Target, a STAS domain-containing protein: MSHHEPRRDDASPLPVLAPAGDLDHDSLDPWRTAIDDAVTTHGGLVLDAGGITFADSAFLQVVIATHHAADLRIAALPPGVRRLFAVVGVDTFLNLYATVDDALAAPPSA

Starting nanobody: QVQLVESGGGSVQPGESLRLSCQASGRNVLILTAAWYRQAPGKQRELVARINLAGITEYGDSAWGRFTISRDNTRNTVYLQMTSLNVEDTAVYYCNGAILRFGPDLEIDDYWGRGTQVTVSS

A model of the two together, with the target as the first chain:
Amino acid sequence: MSHHEPRRDDASPLPVLAPAGDLDHDSLDPWRTAIDDAVTTHGGLVLDAGGITFADSAFLQVVIATHHAADLRIAALPPGVRRLFAVVGVDTFLNLYATVDDALAAPPSA
Amino acid sequence: QVQLVESGGGSVQPGESLRLSCQASGRNVLILTAAWYRQAPGKQRELVARINLAGITEYGDSAWGRFTISRDNTRNTVYLQMTSLNVEDTAVYYCNGAILRFGPDLEIDDYWGRGTQVTVSS
């Protein structure tokens, strides 16, 4: 009976997802699916936020839930979204990075 | 309009468990900090448990070790899992929360649910 061990040294880079435009109740569903797939397949992702023009409670709910469930790294927040994060206070616990490269280079949270 | 709606209350015997739920209704809202309070007849309202967006919790003395607060941000719902209930836990349990509403301006207001009765009797 053969035994398949987990791949201990298989270091797959986190996938990078780069949504653009408005991320709200009407537009978020495809990205929700892509995020769920990344979490299931890789245990995390880098979210390149550089193209986001607007975000509402739906986006916040997804990023908060994803943060608690997986290795979520968020890069390149535009000033308006950064201000939203600060008003809500999620910037005190979310893993935020200036660039995608910085997010990819970071060690896992722990 | 925004409401906090409790559910899961009822009558149980000592030693049993109950799970209370509190959901924020409304469009485009987020619960920031949420808490469960309780008030027994003739007593002051007291904190049972509190939880913030980061998942950091605080428990009142009566709840410590027996009750667990948790949250599901995708459903805008906060839970109170109560175990090892005794007659002294009989009370109306209230959900309280600071809720962010997205509109022309961001608004944060404090809300209270109407409460749910928990009765523990043999």

All structures and effects on binding described here were computed, not measured by experiment.

## Mutant 1: A54L

The predicted result of A54L, in the binder's CDR2 (numbered sequentially along the chain), was much poorer binding. Ala54 had rested against target Phe93, whereas the leucine mutant could not be placed reliably on the target. The space beside that aromatic ring may have suited a methyl group and little more. The parent sequence, meaning the best design so far, stayed unchanged.

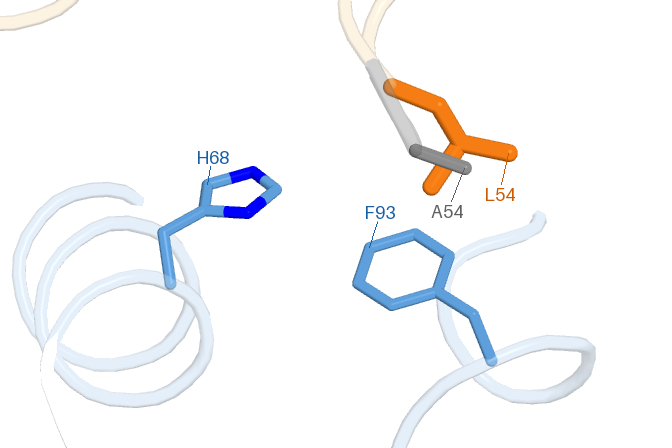
A54L is shown near target His68 and Phe93, with the old side chain in gray, the new one in orange and target residues in blue. Dashes in these pictures mark polar contacts in a single prediction; the text follows the consensus of the predictions, so the two can differ.

## Mutant 2: F102W

F102W, when placed in the parent sequence, shifted predicted binding sharply for the worse. In CDR3, Phe102 had packed against target Asp56, Ser57, Leu60 and Leu84, but tryptophan gave no dependable model of the complex. Although still aromatic, the indole was possibly too large for the site, and phenylalanine was kept.

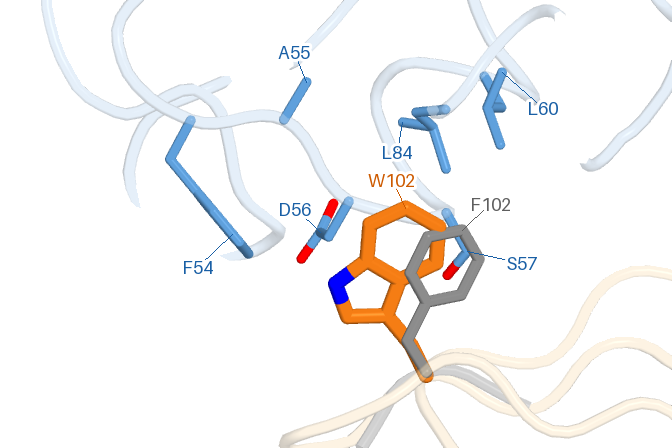
F102W is shown among target residues including Asp56, Ser57, Leu60 and Leu84.

## Mutant 3: L53W and F102I

With L53W and F102I, the binder was predicted to grip the target far less well. Leu53 in CDR2 had lain against target Ile64 and Phe93, its backbone hydrogen-bonded to target His68. The edits added bulk there while removing the ring at binder position 102, and the binding mode became uncertain. Either change could have been harmful, and neither was retained.

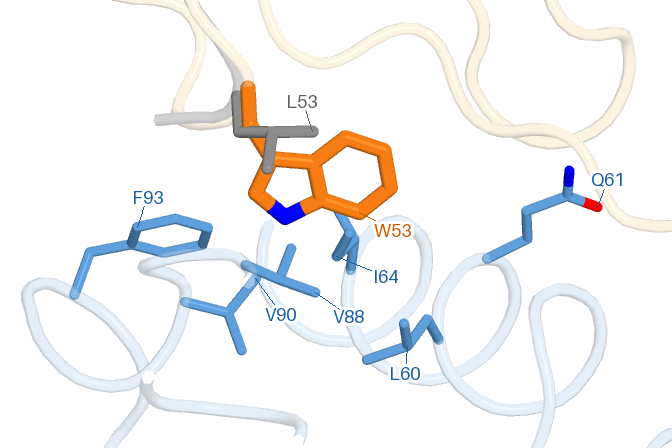
L53W is overlaid on the earlier design's pose, near target Ile64, Val88 and Phe93.

## Mutant 4: L32V and F102L

The mutant carrying L32V and F102L was a much weaker predicted binder than the parent sequence and was discarded. Leu32 in CDR1 had only grazed target Val88, while binder Phe102 had been closely engaged. No reliable complex emerged. Loss of the ring seemed the likelier cause, although neither edit was tested alone.

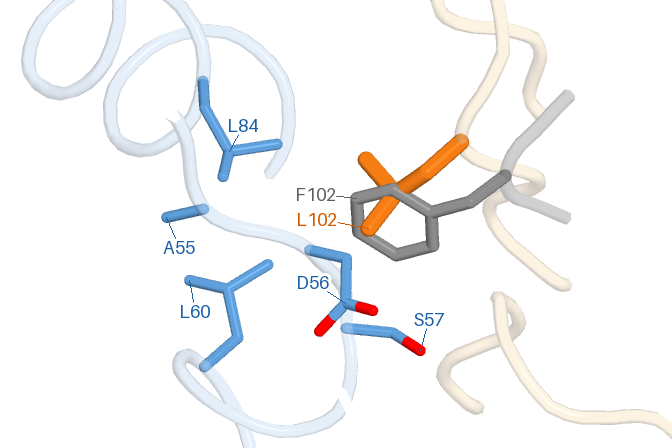
F102L is shown beside target Asp56, Ser57, Leu60 and Leu84.

## Mutant 5: F102I

With F102I alone in place, modelled binding was far weaker than for the parent sequence, which was retained. The binder had no well-defined placement, so this edit sufficed for a loss like that of mutant 3. Hydrophobicity was apparently not enough: a β-branched side chain may have failed to cover target Leu60 and Leu84 as the flat ring had.

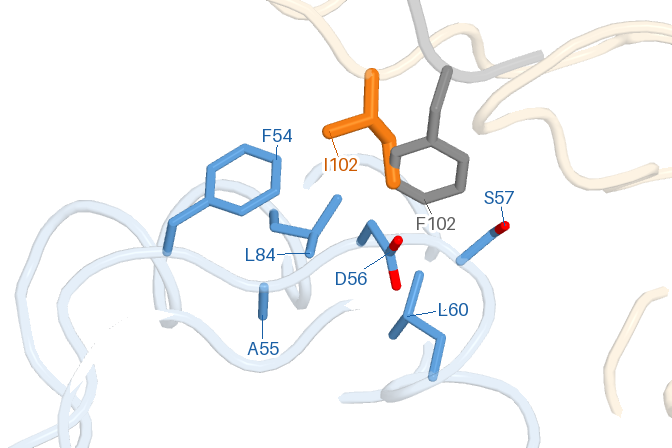
F102I is shown with target residues including Asp56, Leu60 and Leu84.

## Mutant 6: I56N

For I56N, the prediction was poorer binding, and the edit was dropped. Binder Ile56 in CDR2 had made no persistent contact with the target, yet the polar replacement left the complex uncertain. Direct contacts did not explain this result.

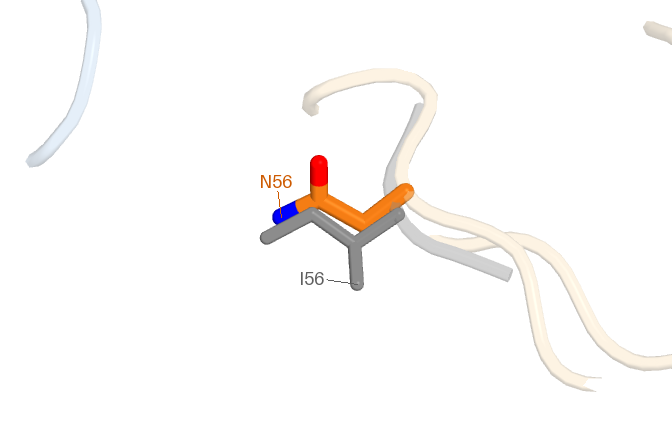
I56N is shown with no target residue close enough to be drawn.

## Mutant 7: L30I and L32V

L30I and L32V, introduced together into CDR1, shifted computed binding unfavorably and were not kept. Binder Leu30 had packed against target Leu60, and binder Leu32 had brushed target Val88. Both replacements branch closer to the backbone, which might have altered the loop's fit, but the mutant's position was too uncertain to show this.

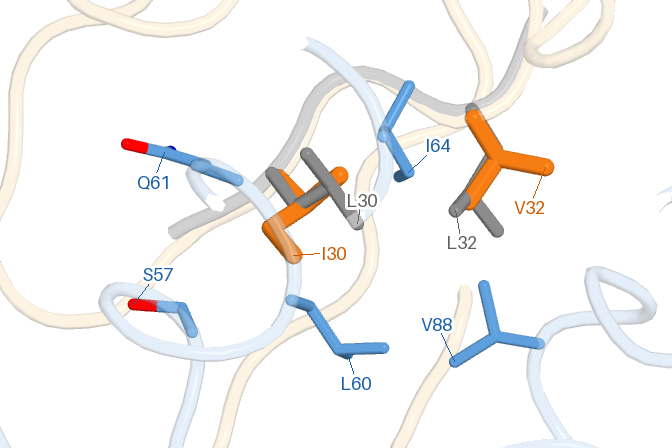
L30I and L32V are shown with target Ser57, Leu60, Gln61, Ile64 and Val88.

## Mutant 8: L100D

With L100D, the binder's predicted grip was much worse, and the parent sequence stood. Leu100 in CDR3 had made only glancing contact with target Val88, yet aspartate yielded no trustworthy arrangement of the two proteins. A carboxylate is costly to strip of water, and a nonpolar neighbor such as valine probably offered no compensation.

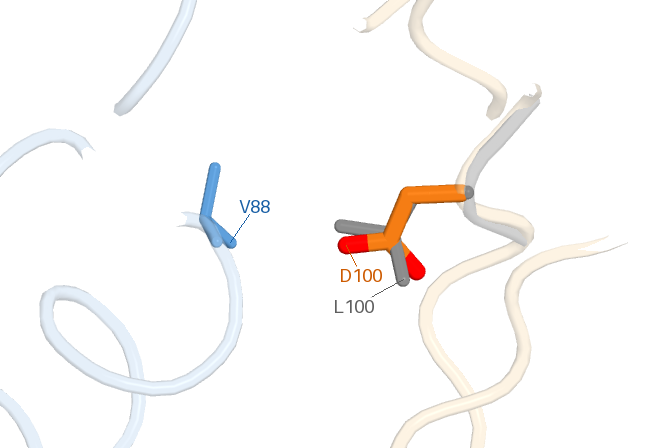
L100D is overlaid on the earlier design's pose, next to target Val88.

## Mutant 9: L53W and F102H

The combination of L53W and F102H gave a far weaker predicted binder and was set aside. Its contacts could not be assigned with confidence. Histidine offered a smaller, more polar ring to target Leu60 and Leu84, while tryptophan may have crowded target Ile64 and Phe93. Their effects could not be separated.

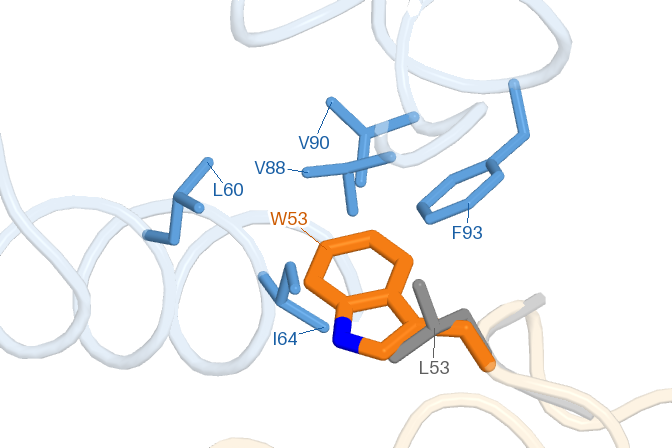
L53W is superimposed on the earlier design's pose, with target Leu60, Ile64, Val88, Val90 and Phe93.

## Mutant 10: F102E

With F102E in place, binding was expected to be far weaker than for the parent sequence. No convincing complex was obtained. In the original geometry, glutamate would have brought a negative charge near target Asp56 and withdrawn nonpolar surface from target Leu60 and Leu84, both plausible penalties. The binder again kept Phe102.

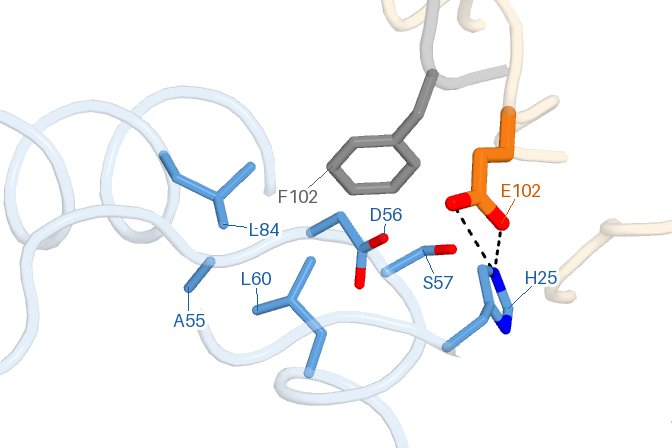
F102E is shown near target His25, Asp56, Ser57, Leu60 and Leu84.

## Mutant 11: V29I and G55L

The predicted result of V29I and G55L was greatly improved binding. In CDR1, the backbone of Val29 had hydrogen-bonded to target Gln61, whereas Ile29 only skimmed target Ser57 and Gln61. In CDR2, Gly55 had lacked a lasting contact, but Leu55 packed against target His68. This added packing was a plausible source of the gain, although neither edit was isolated. Both entered the parent sequence.

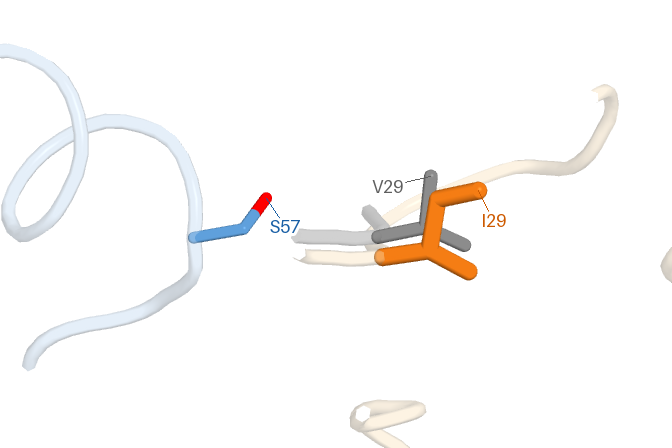
V29I is shown beside target Ser57.

## Mutant 12: L55G and L106E

L55G and L106E, when placed in the new parent sequence, greatly weakened modelled binding and were rejected. Restoring glycine removed the packing on target His68, and the backbone hydrogen bond from binder Leu53 to that histidine also disappeared. In CDR3, Leu106 had contacted target Leu84 and Val87; Glu106 kept the former, lost the latter and formed a salt bridge with target Arg83. The charge pair evidently did not offset the combined losses.

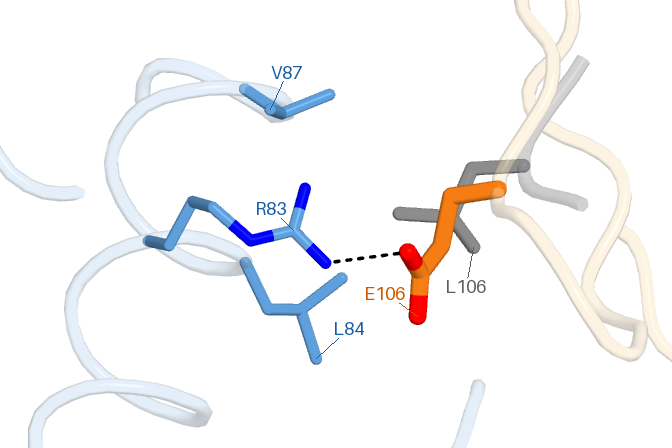
L106E is shown with target Arg83, Leu84 and Val87.

## Mutant 13: L53I and A54V

With L53I and A54V, the binder was predicted to hold the target far more weakly, and neither edit was adopted. Binder Val54 still met target Phe93, but Ile53 exchanged that ring for target Val88 and lost its backbone hydrogen bond to target His68, while staying against Ile64. Binder Asn28 lost its packing on target Asp56 and its hydrogen bond to the target Ser57 backbone. Binder Leu32, Ile56 and Ile108 gained contacts with target Val88, Phe93 and Val87, respectively, suggesting a shifted fit in which extra packing did not repay the lost hydrogen bonds.

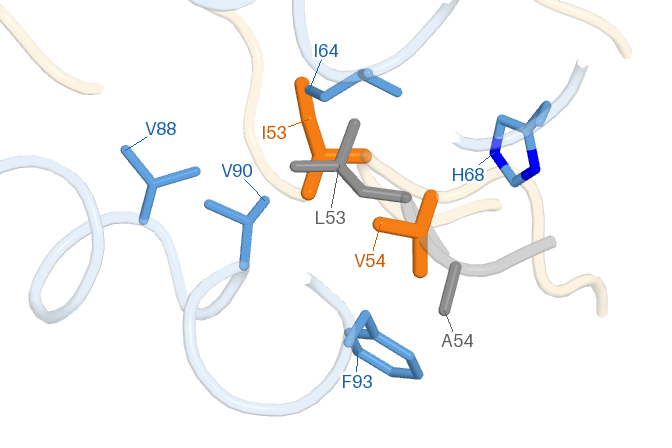
L53I and A54V are shown with target Ile64, His68, Val88, Val90 and Phe93.

## Mutant 14: N28Y and L53Q

The mutant bearing N28Y and L53Q was computed to be a much weaker binder and was not carried forward. Asn28 in CDR1 had sat against target His25 and Asp56 and hydrogen-bonded to target Ser57, including its backbone. Tyrosine probably could not reproduce this compact polar fit. However, the mutant had no reliable orientation, and glutamine at binder position 53 could also have contributed.

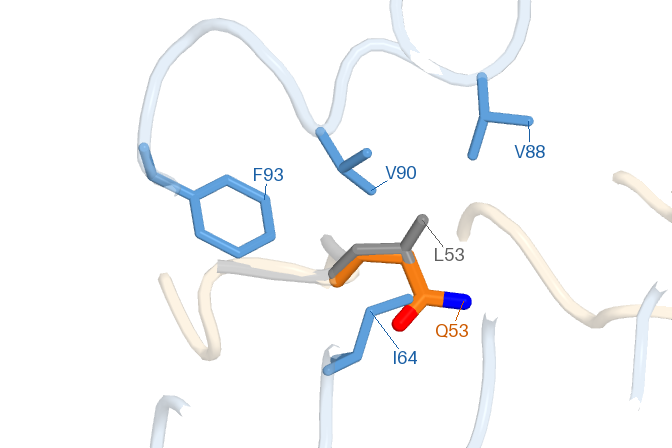
L53Q is shown near target Ile64, Val88, Val90 and Phe93.

## Mutant 15: L30I

With L30I in place, predicted binding was about the same as for the parent sequence, which kept leucine. Binder Ile30 preserved the contact with target Leu60 and also reached target Ser57 and Gln61, without evident benefit. This tolerance hinted that L32V, or the pairing, had caused the loss in mutant 7, although the parent sequence had since changed.

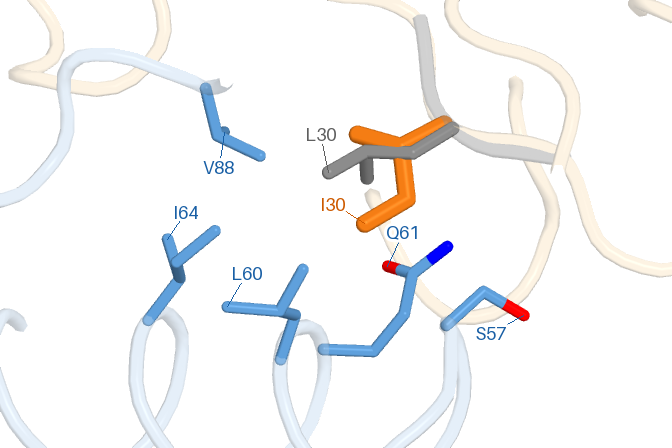
L30I is shown among target Ser57, Leu60, Gln61, Ile64 and Val88.

## Mutant 16: N52D and L53N

For N52D with L53N, the prediction was improved binding, and both CDR2 edits were carried forward. Binder residue 52 made no stable target contact before or after. Asn53 retained leucine's packing on target Ile64 and Phe93 and the backbone hydrogen bond to target His68. Elsewhere, binder Leu30 gained contact with target Gln61 and Ile64, and binder Leu32 settled against target Val88. The pair may have let CDR1 sit closer, but neither edit could be credited alone.

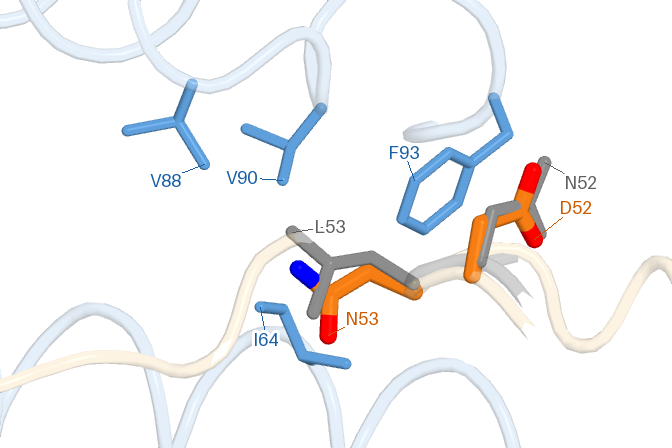
L53N and N52D are shown with target Ile64, Val88, Val90 and Phe93.

## Mutant 17: I29H and N53Y

I29H and N53Y together shifted predicted binding steeply downward and were discarded. In the parent sequence at this stage, the backbones of binder Ile29 and Asn53 hydrogen-bonded to target Gln61 and His68, respectively. The mutant could not be positioned with confidence. As in the tryptophan mutants, a large ring at position 53 may have fitted poorly, though it was never the sole edit.

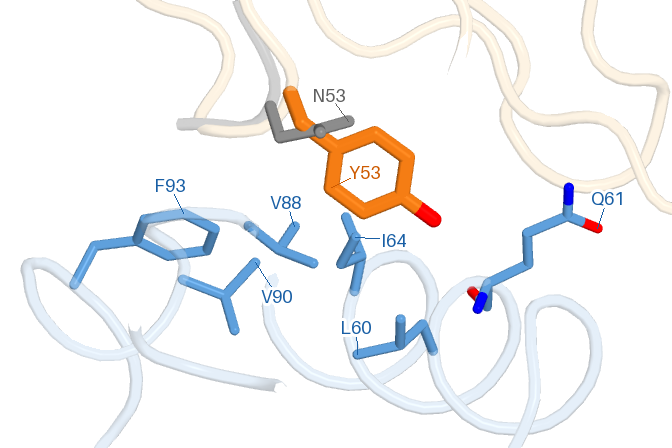
N53Y is overlaid on the earlier design's pose, near target Gln61, Ile64 and Phe93.

## Mutant 18: A54Y

With A54Y, the binder's modelled grip was far worse, so alanine stayed. Tyrosine might in principle have stacked on target Phe93, which binder Ala54 had touched, but no credible bound arrangement resulted. Together with A54L and the mutant containing A54V, this suggested a tight limit on size.

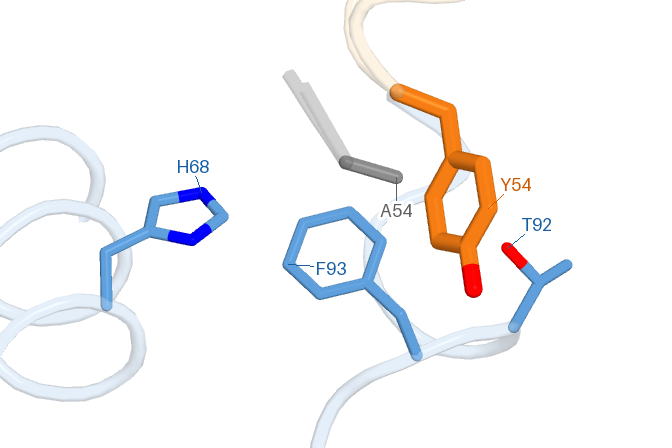
A54Y is shown beside target His68, Thr92 and Phe93.

## Mutant 19: L100A

The L100A mutant was a stronger predicted binder than the parent sequence and replaced it. Binder Ala100, like the leucine before it, lay only at the edge of target Val88, so the contacts did not explain the gain. The contrast with L100D suggested that this CDR3 position suited a small nonpolar side chain and tolerated a negative charge poorly.

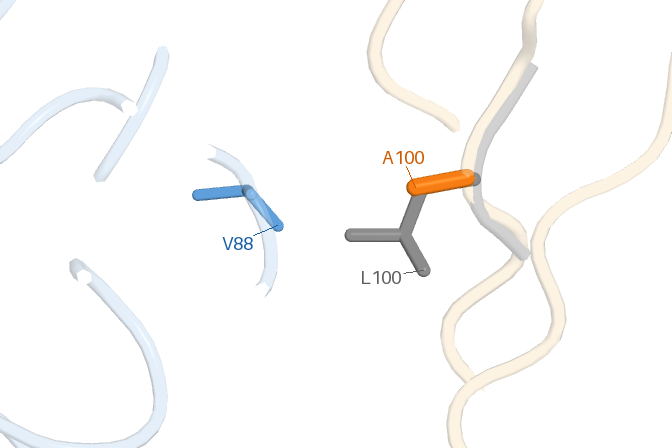
L100A is shown next to target Val88.

## Final design

The best design combined V29I, N52D, L53N, G55L and L100A and was predicted to bind far better than the starting nanobody.

Final sequence: QVQLVESGGGSVQPGESLRLSCQASGRNILILTAAWYRQAPGKQRELVARIDNALITEYGDSAWGRFTISRDNTRNTVYLQMTSLNVEDTAVYYCNGAIARFGPDLEIDDYWGRGTQVTVSS

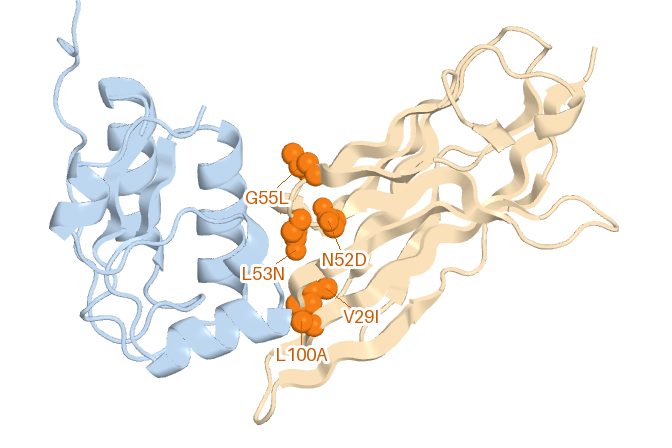
The whole final complex is shown with the target in pale blue, the binder in pale orange and side chains that differ from the start as orange spheres.

## What the predictions favored

The predictions favored nonpolar coverage of the target's helices, supported by hydrogen bonds. In CDR3, Phe102 lay against target Asp56, Ser57, Leu60 and Leu84, and every mutant that replaced it fared far worse. Aliphatic binder side chains supplied further coverage: Leu30 on target Leu60, Gln61 and Ile64, Leu32 on Val88, Leu55 on His68, and Leu106 and Ile108 on Val87.

The hydrogen bonds ran from binder Asn28 to target Asp56 and Ser57, from framework Asn76 to target Gln61, and from the backbone of binder residue 53 to target His68. The models favored a modest side chain at position 53, best as asparagine paired with Asp52, and alanine at binder positions 54 and 100.

They disfavored bulk at binder position 54, acidic residues at 100 or 102, and asparagine at 56. On the less direct evidence of paired edits, they also disfavored large rings at 28 or 53, and giving up the leucines at 55 and 106 even when a salt bridge was gained.